# Reading a minibinder's interface with an anti-sigma factor antagonist

A lysine, the only one in the target's sequence, projects from a helix at the binding site, offering a positive tip on a long, greasy stem. The target is an anti-sigma factor antagonist from Thermomonosporaceae, and the starting design is a 66-residue minibinder that faces it with helices 1 and 3. All structures and binding outcomes here are computed, not measured.

Target sequence: MGLALHTTRQDGRATIAARGSIDLHSSDELRSRLTELVDAGEREVVVDLTAVDFCDSSGLNVLVRAYKHARAQNATLTVTGAYGRVENVLRTTGLDRFLIGGAAGEGVGT

Starting design: SQPEAERELRELIREVADDALPIVKDPEEVRELKRIKGLALPGVPLTPGEIKRYAIRVIEILVNNP

Modelled complex:
């Protein structure tokens, strides 16, 4: 049920490594950390989901809102390392189009 | 389980639509958000393909409106 977050900054990229579950009880912490990085001017933010074993609708919404907030600040937000159930949820909801491998909106102009 | 997963996806659609409604000015997008929000209510039949299309659509509306 818990969530641990660790932020590193290297080569113009801020990475938040998450461990545990992203759910109603923990999503506010993730939301606050992502907001801080974007508001501080980080232009490239990566959420590392390698150690995340659960993500519900509250967690997904945090990622969507953070993506929108980053775009409004001319920053990018992506996720990496999703697997199993979390990877399947991203694919089933279509969020992989926005969060993995670059912004889907930027590539769709043709 | 599959019923829990569908419930979570419907909740995501409704939450994103609720996030978008206060900022969207296009009346057609407002109507679309309200329609999709209603379709995502528990008990309204949707196929997995419809759920994905509606999720993508509400996310597109949210992120494309400043």
């Amino acid at each position: 049920m818990g969530l641990a977050l660790h932020t590193t900054r290297q080569d113009g990229r801020a990475t938040i490594a998450a461990r545990g579950s992203i759910d109603l009880h923990s999503s506010d912490e993730l939301r606050s950390r992502l907001t801080e990085l974007v508001d501080a001017g980080e232009r490239e933010v990566v959420v590392d989901l390698t150690a995340v074993d659960f993500c519900d609708s509250s967690g997904l919404n945090v990622l969507v809102r953070a993506y929108k907030h980053a775009r409004a600040q001319n920053a990018t937000l992506t996720v990496t390392g999703a697997y199993g159930r979390v990877e399947n949820v991203l694919r089933t909801t279509g969020l992989d189009r926005f969060l993995i491998g670059g912004a889907a909106g930027e590539g769709v102009g043709t | 389980s599959q019923p829990e997963a569908e419930r979570e996806l419907r909740e995501l659609i409704r939450e994103v639509a609720d996030d978008a409604l206060p900022i969207v000015k296009d009346p057609e997008e407002v109507r679309e958000l309200k329609r999709i929000k209603g379709l995502a209510l528990p008990g309204v039949p949707l196929t997995p393909g419809e759920i994905k299309r509606y999720a993508i659509r509400v996310i597109e509306i949210l992120v494309n409106n400043p």

Each mutant changes one binder residue and is compared with the template, the best design so far. A mutation is carried forward only where stated.

## The middle of helix 1

What happens when p.Glu11Tyr replaces an acid with an aromatic ring?

Prediction: binding is essentially unchanged. The glutamate rests against target Ser57, whereas the tyrosine only grazes it, so the ring appears to add little.

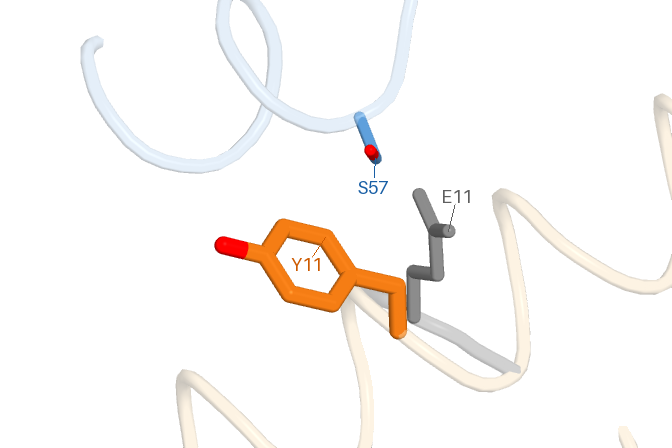
The p.Glu11Tyr mutation beside target Ser57, with the old side chain gray, the new one orange and the target blue. These views use one predicted model apiece and draw its polar contacts as dashes; a bond that most other predictions lack is treated as absent in the text.

How does p.Leu12Glu, one position along, fare?

Prediction: the mutant underperforms in silico. The leucine lies against target Leu60, Asn61 and Thr93, while the glutamate mutant cannot be placed reliably. A likely cause is the cost of burying a charge in a partly nonpolar patch.

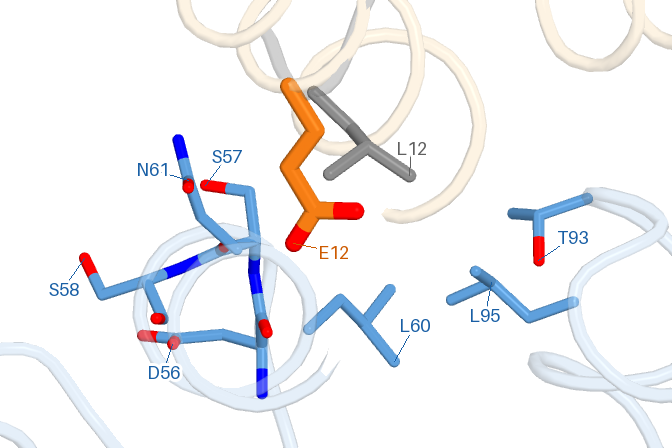
The p.Leu12Glu mutant laid onto the template's pose, near target Leu60, Asn61, Thr93 and Leu95.

## The C-terminal end of helix 3

What does a ring do at position 62, in p.Leu62Tyr?

Prediction: modelled binding is stronger, and this mutant becomes the template. The leucine touches target Lys68 and makes a backbone hydrogen bond to it. Tyrosine keeps both interactions and also reaches target Val64 and Arg65, suggesting that its flat ring covers surface that leucine leaves open.

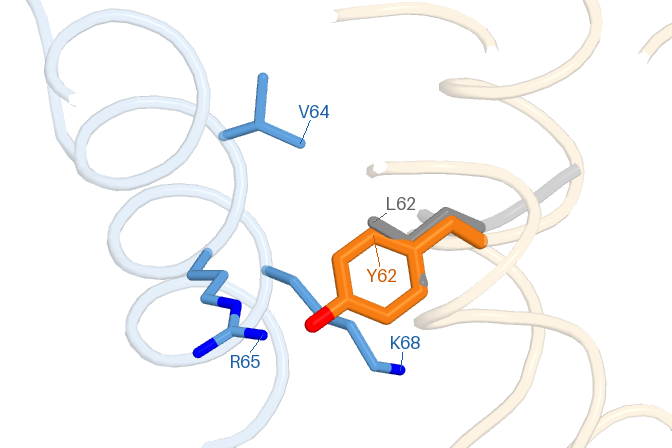
The p.Leu62Tyr mutation with target Val64, Arg65 and Lys68.

And what of an acid next door, p.Val63Glu?

Prediction: computed affinity is far lower. The valine nestles against target Tyr67 and Lys68, and no dependable binding arrangement emerges with glutamate. This spot seems to value nonpolar contact over a possible charge pair with the lysine.

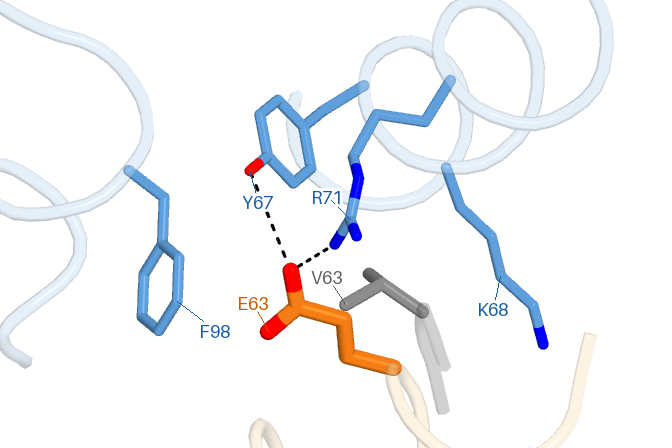
The p.Val63Glu mutation among target Tyr67, Lys68, Arg71 and Phe98.

## Helix 1 along target residues 54 to 61

Does p.Glu8Ile, exchanging charge for a branched hydrocarbon, help or hurt?

Prediction: it outperforms the template in silico and is carried forward. The glutamate hydrogen-bonds to the backbone and side chain of target Ser57. Isoleucine instead sits against target Asp56 and Ser57, while binder Glu15 picks up a hydrogen bond to that serine. The binder may thus gain packing while the serine keeps a polar partner.

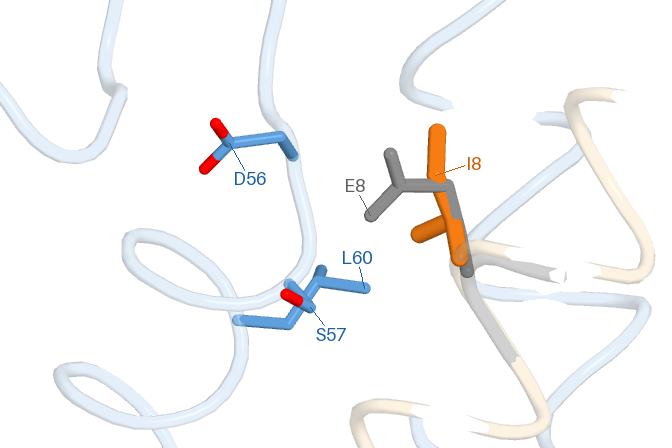
The p.Glu8Ile mutation beside target Asp56, Ser57 and Leu60.

What follows if p.Ile8Phe enlarges that side chain?

Prediction: modelled binding is weaker. Phenylalanine retains the contact with target Asp56 but not Ser57, and binder Glu15 loses its hydrogen bond to the serine. Shape evidently matters here as well as hydrophobicity.

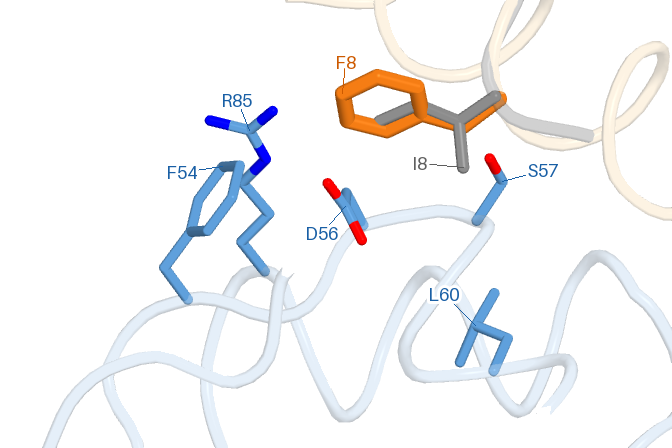
The p.Ile8Phe mutation near target Phe54, Asp56 and Ser57.

How about a positive charge there, with p.Ile8Arg?

Prediction: computed binding is greatly reduced. Arginine touches target Asp56 and hydrogen-bonds to the backbone of target Cys55, but gives up isoleucine's contact with target Ser57. Farther off, binder Ile56 parts from target Phe98. A long, charged chain probably seats the binder less well than compact isoleucine.

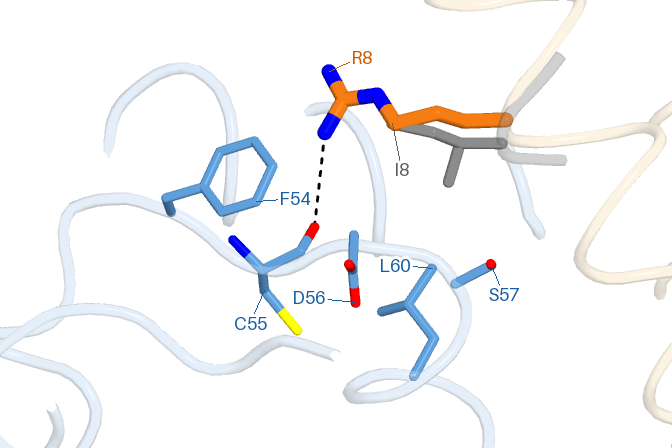
The p.Ile8Arg mutation with target Cys55, Asp56 and Ser57.

What does p.Glu4Phe do near the start of the helix?

Prediction: expected affinity stays about level. The glutamate only skims target Phe54, whereas phenylalanine settles against it. The added contact does not explain the flat result.

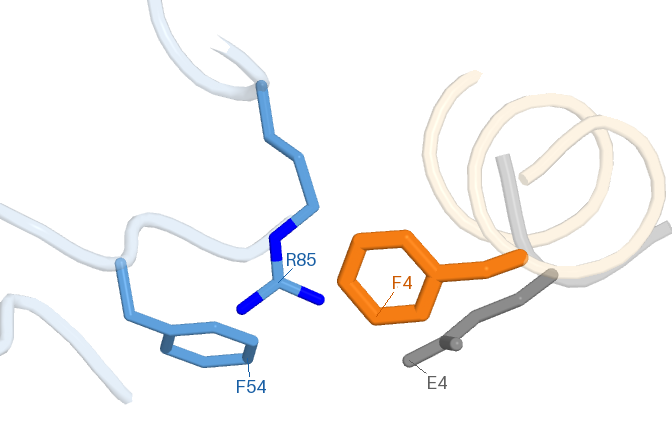
The p.Glu4Phe mutation beside target Phe54 and Arg85.

Farther along the helix, how does p.Glu15Tyr compare?

Prediction: computed affinity is higher, so Tyr15 joins the template. The glutamate's hydrogen bond to target Ser57 gives way to a ring lying against target Ser57 and Asn61. Polar residues also offer surface to cover, and here that may be worth more than the hydrogen bond.

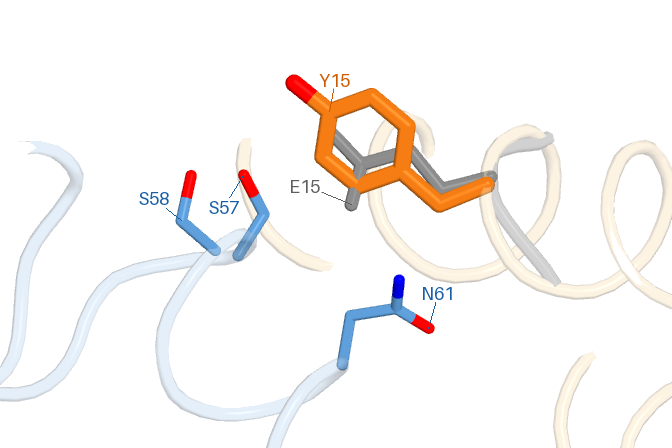
The p.Glu15Tyr mutation with target Ser57, Ser58 and Asn61.

## The binding face of helix 3

What comes of turning a ring into an acid with p.Tyr62Glu?

Prediction: the mutant underperforms badly in silico. Glutamate preserves the contact and backbone hydrogen bond with target Lys68 and even adds a salt bridge to it. However, tyrosine's contacts with target Val64 and Arg65 vanish, and the charge pair apparently cannot replace them.

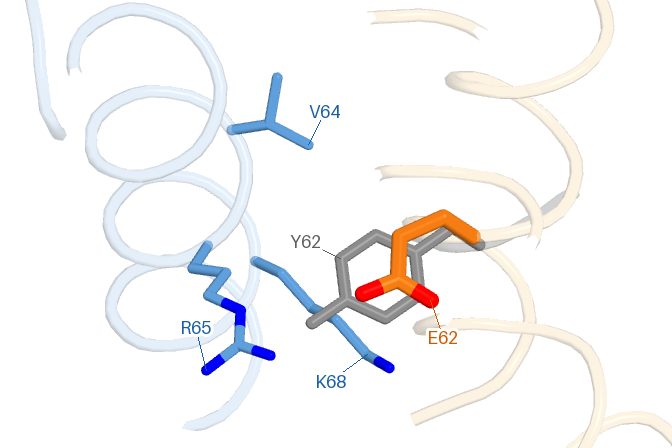
The p.Tyr62Glu mutation beside target Val64, Arg65 and Lys68.

And the opposite charge, p.Tyr62Lys?

Prediction: modelled binding is much weaker. Where tyrosine spans target Val64, Arg65 and Lys68, the lysine mutant yields no trustworthy placement. Losing the ring and bringing a positive charge toward basic residues could both contribute.

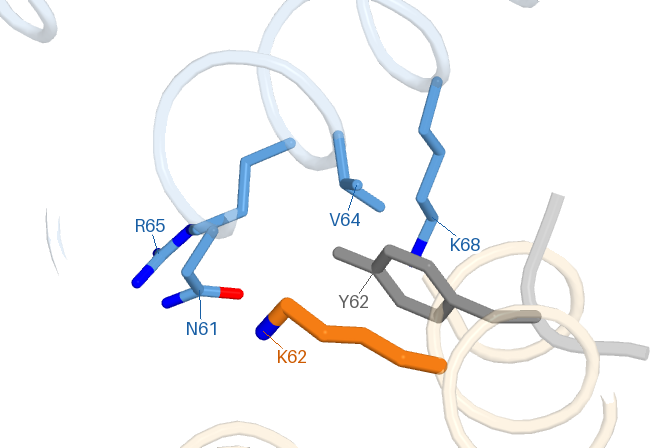
The p.Tyr62Lys mutation near target Asn61, Val64, Arg65 and Lys68.

What is the effect of removing one carbon with p.Ile56Val?

Prediction: computed binding is about the same, and the template keeps isoleucine. Valine still meets target Gly94 and Arg97 but no longer reaches target Phe98. That particular contact seems dispensable on its own.

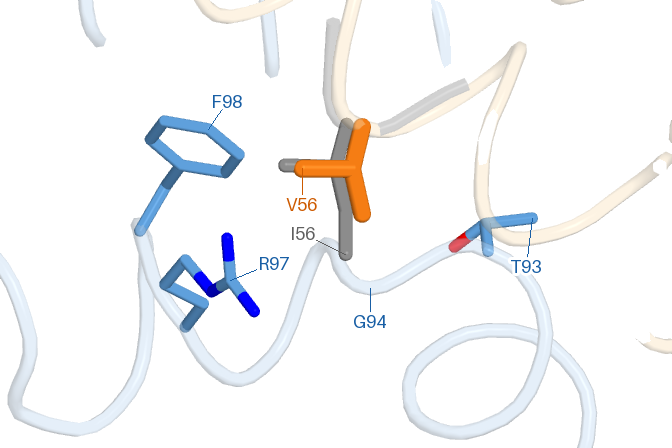
The p.Ile56Val mutation with target Thr93, Gly94, Arg97 and Phe98.

## Facing target residues 61 to 71

How does the binder respond to p.Asp19Ser on helix 1?

Prediction: expected affinity is far lower. The aspartate hydrogen-bonds to target Asn61 and forms a salt bridge with target Arg65, while serine scarcely reaches the asparagine. Binder Leu9, Lys52 and Ile56 also lose contact with target Thr92, Gly94 and Phe98, respectively. Such scattered losses suggest that the aspartate helps position the whole binder.

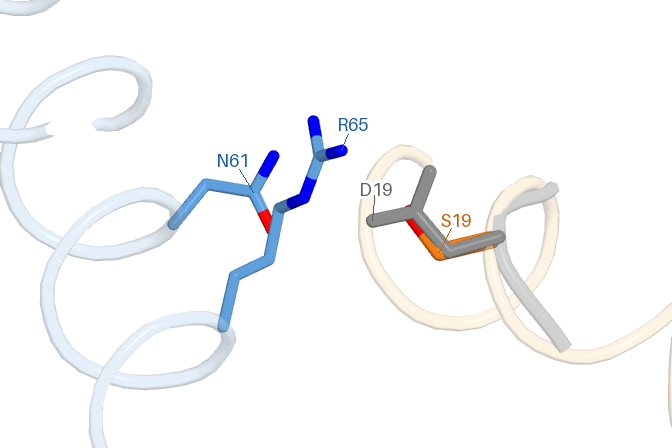
The p.Asp19Ser mutation beside target Asn61 and Arg65.

On helix 3, what does the larger ring of p.Tyr62Trp bring?

Prediction: modelled binding is sharply reduced. Like tyrosine, tryptophan contacts target Val64, Arg65 and Lys68 and keeps the backbone hydrogen bond, so local contacts do not explain the drop. Elsewhere, binder Leu9 leaves target Thr92, and binder Asp19 loses its hydrogen bond to target Asn61. The extra bulk may shift the binder.

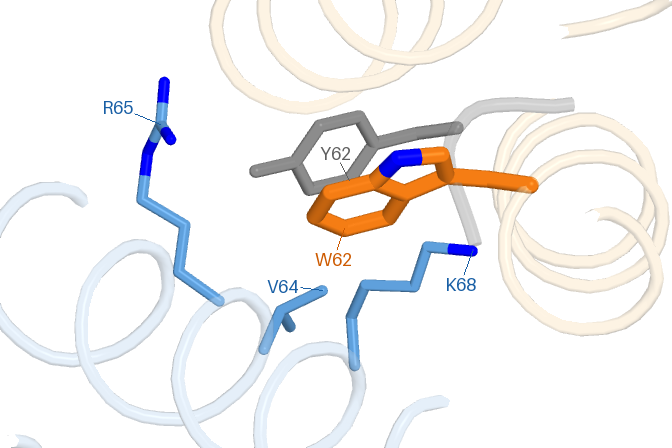
The p.Tyr62Trp mutation with target Val64, Arg65 and Lys68.

How does a neutral amide fare, in p.Val63Gln?

Prediction: it underperforms in silico. Glutamine keeps valine's contacts with target Tyr67 and Lys68 and adds hydrogen bonds to the backbone of target Val64 and Lys68. Yet binder Tyr62 loses touch with target Arg65, and binder Asn64 no longer hydrogen-bonds to target Arg71. The longer polar chain seems to fit at its neighbours' expense.

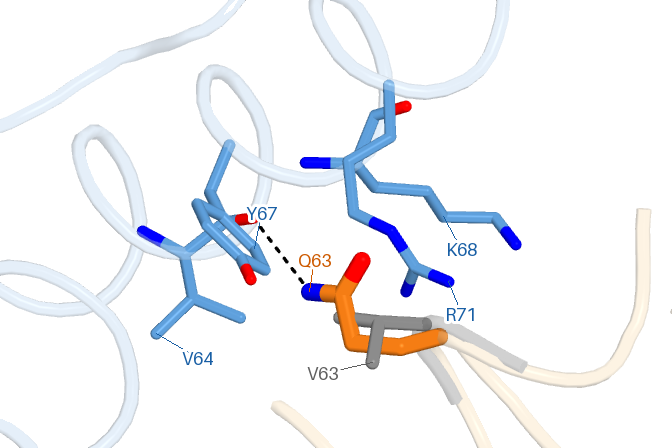
The p.Val63Gln mutation among target Val64, Tyr67, Lys68 and Arg71.

## Helix 1 opposite target Thr92 and Thr93

What happens when p.Leu12Ser introduces a small polar residue?

Prediction: computed binding is weaker. Leucine's contacts with target Leu60, Asn61 and Thr93 shrink to a faint brush with target Ser57 and Leu60. Binder Lys52 and Ile56 also separate from target Gly94 and Phe98, respectively. Serine probably leaves the space underfilled.

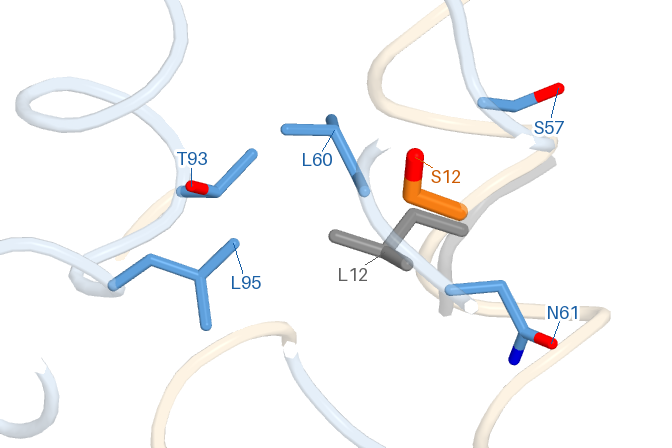
The p.Leu12Ser mutation near target Ser57, Leu60, Asn61 and Thr93.

And a large aromatic residue there, p.Leu12Trp?

Prediction: modelled affinity is lower. Tryptophan retains leucine's partners, reaches target Leu95 and hydrogen-bonds to the backbone of target Thr93. Binder Lys52 gains a salt bridge with target Asp96, and binder Val63 meets target Phe98. However, binder Ile8 loses target Asp56 and Ser57, and binder Glu11 loses a hydrogen bond to that serine. The ring may pry this part of helix 1 away.

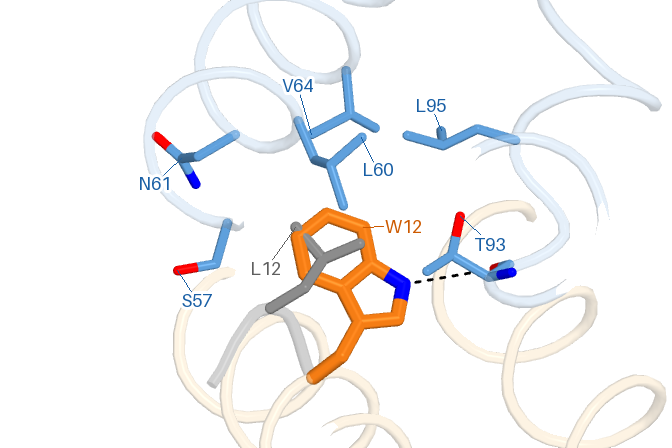
The p.Leu12Trp mutation with target Leu60, Asn61, Thr93 and Leu95.

What results when p.Leu9Ala shortens a side chain to a methyl group?

Prediction: computed binding is greatly improved, and the mutant becomes the template. Leucine presses against target Thr92 and Thr93, which alanine hardly reaches. Meanwhile, binder Ala5 gains contact with target Val89 and Thr92, and binder Ile8 with target Phe54. Removing bulk plausibly lets the start of helix 1 settle closer.

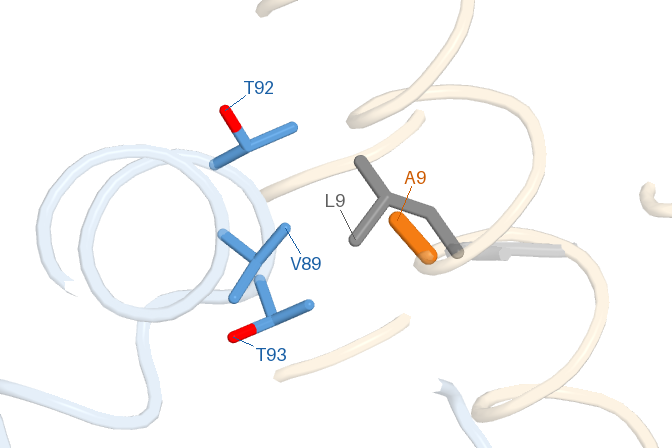
The p.Leu9Ala mutation beside target Val89, Thr92 and Thr93.

## The whole interface

The best design of the series is p.Glu8Ile + p.Leu9Ala + p.Glu15Tyr + p.Leu62Tyr. It far outperforms the starting design in silico, and its interface is modelled with confidence.

Final sequence: SQPEAERIARELIRYVADDALPIVKDPEEVRELKRIKGLALPGVPLTPGEIKRYAIRVIEIYVNNP

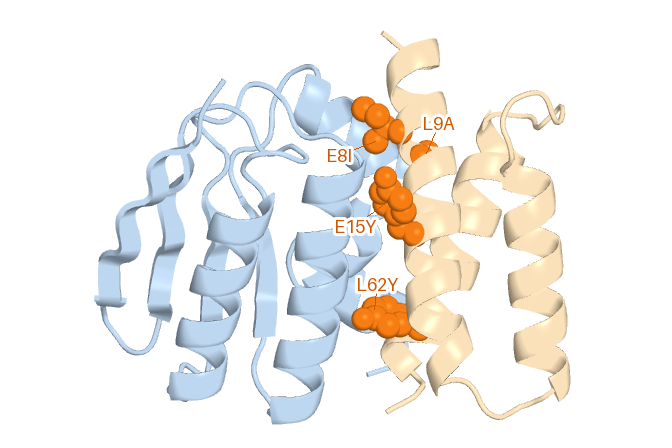
The final complex, with the target pale blue, the binder pale orange and side chains that differ from the start as orange spheres.

On binder helix 1, the predictions favor side chains matched to the available space: branched Ile8 against target Phe54, Asp56, Ser57 and Val89, a small residue at position 9, and medium-sized, nonpolar Leu12 against target Leu60, Asn61, Thr93 and Leu95. They also favor a tyrosine at position 15 over target Ser57 and Asn61, and an aspartate at 19 paired with target Asn61 and Arg65.

On helix 3, they favor Tyr62 across target Val64, Arg65 and Lys68, and compact Val63 beside target Tyr67. Binder positions 4, 11 and 56 tolerate the substitutions tried. The models argue against charges at binder positions 8, 12, 62 and 63, oversized rings at 8, 12 and 62, serine at 12 or 19, and glutamine at 63. An added hydrogen bond or salt bridge is not enough to raise predicted affinity in these mutants when it comes at the cost of the surrounding fit.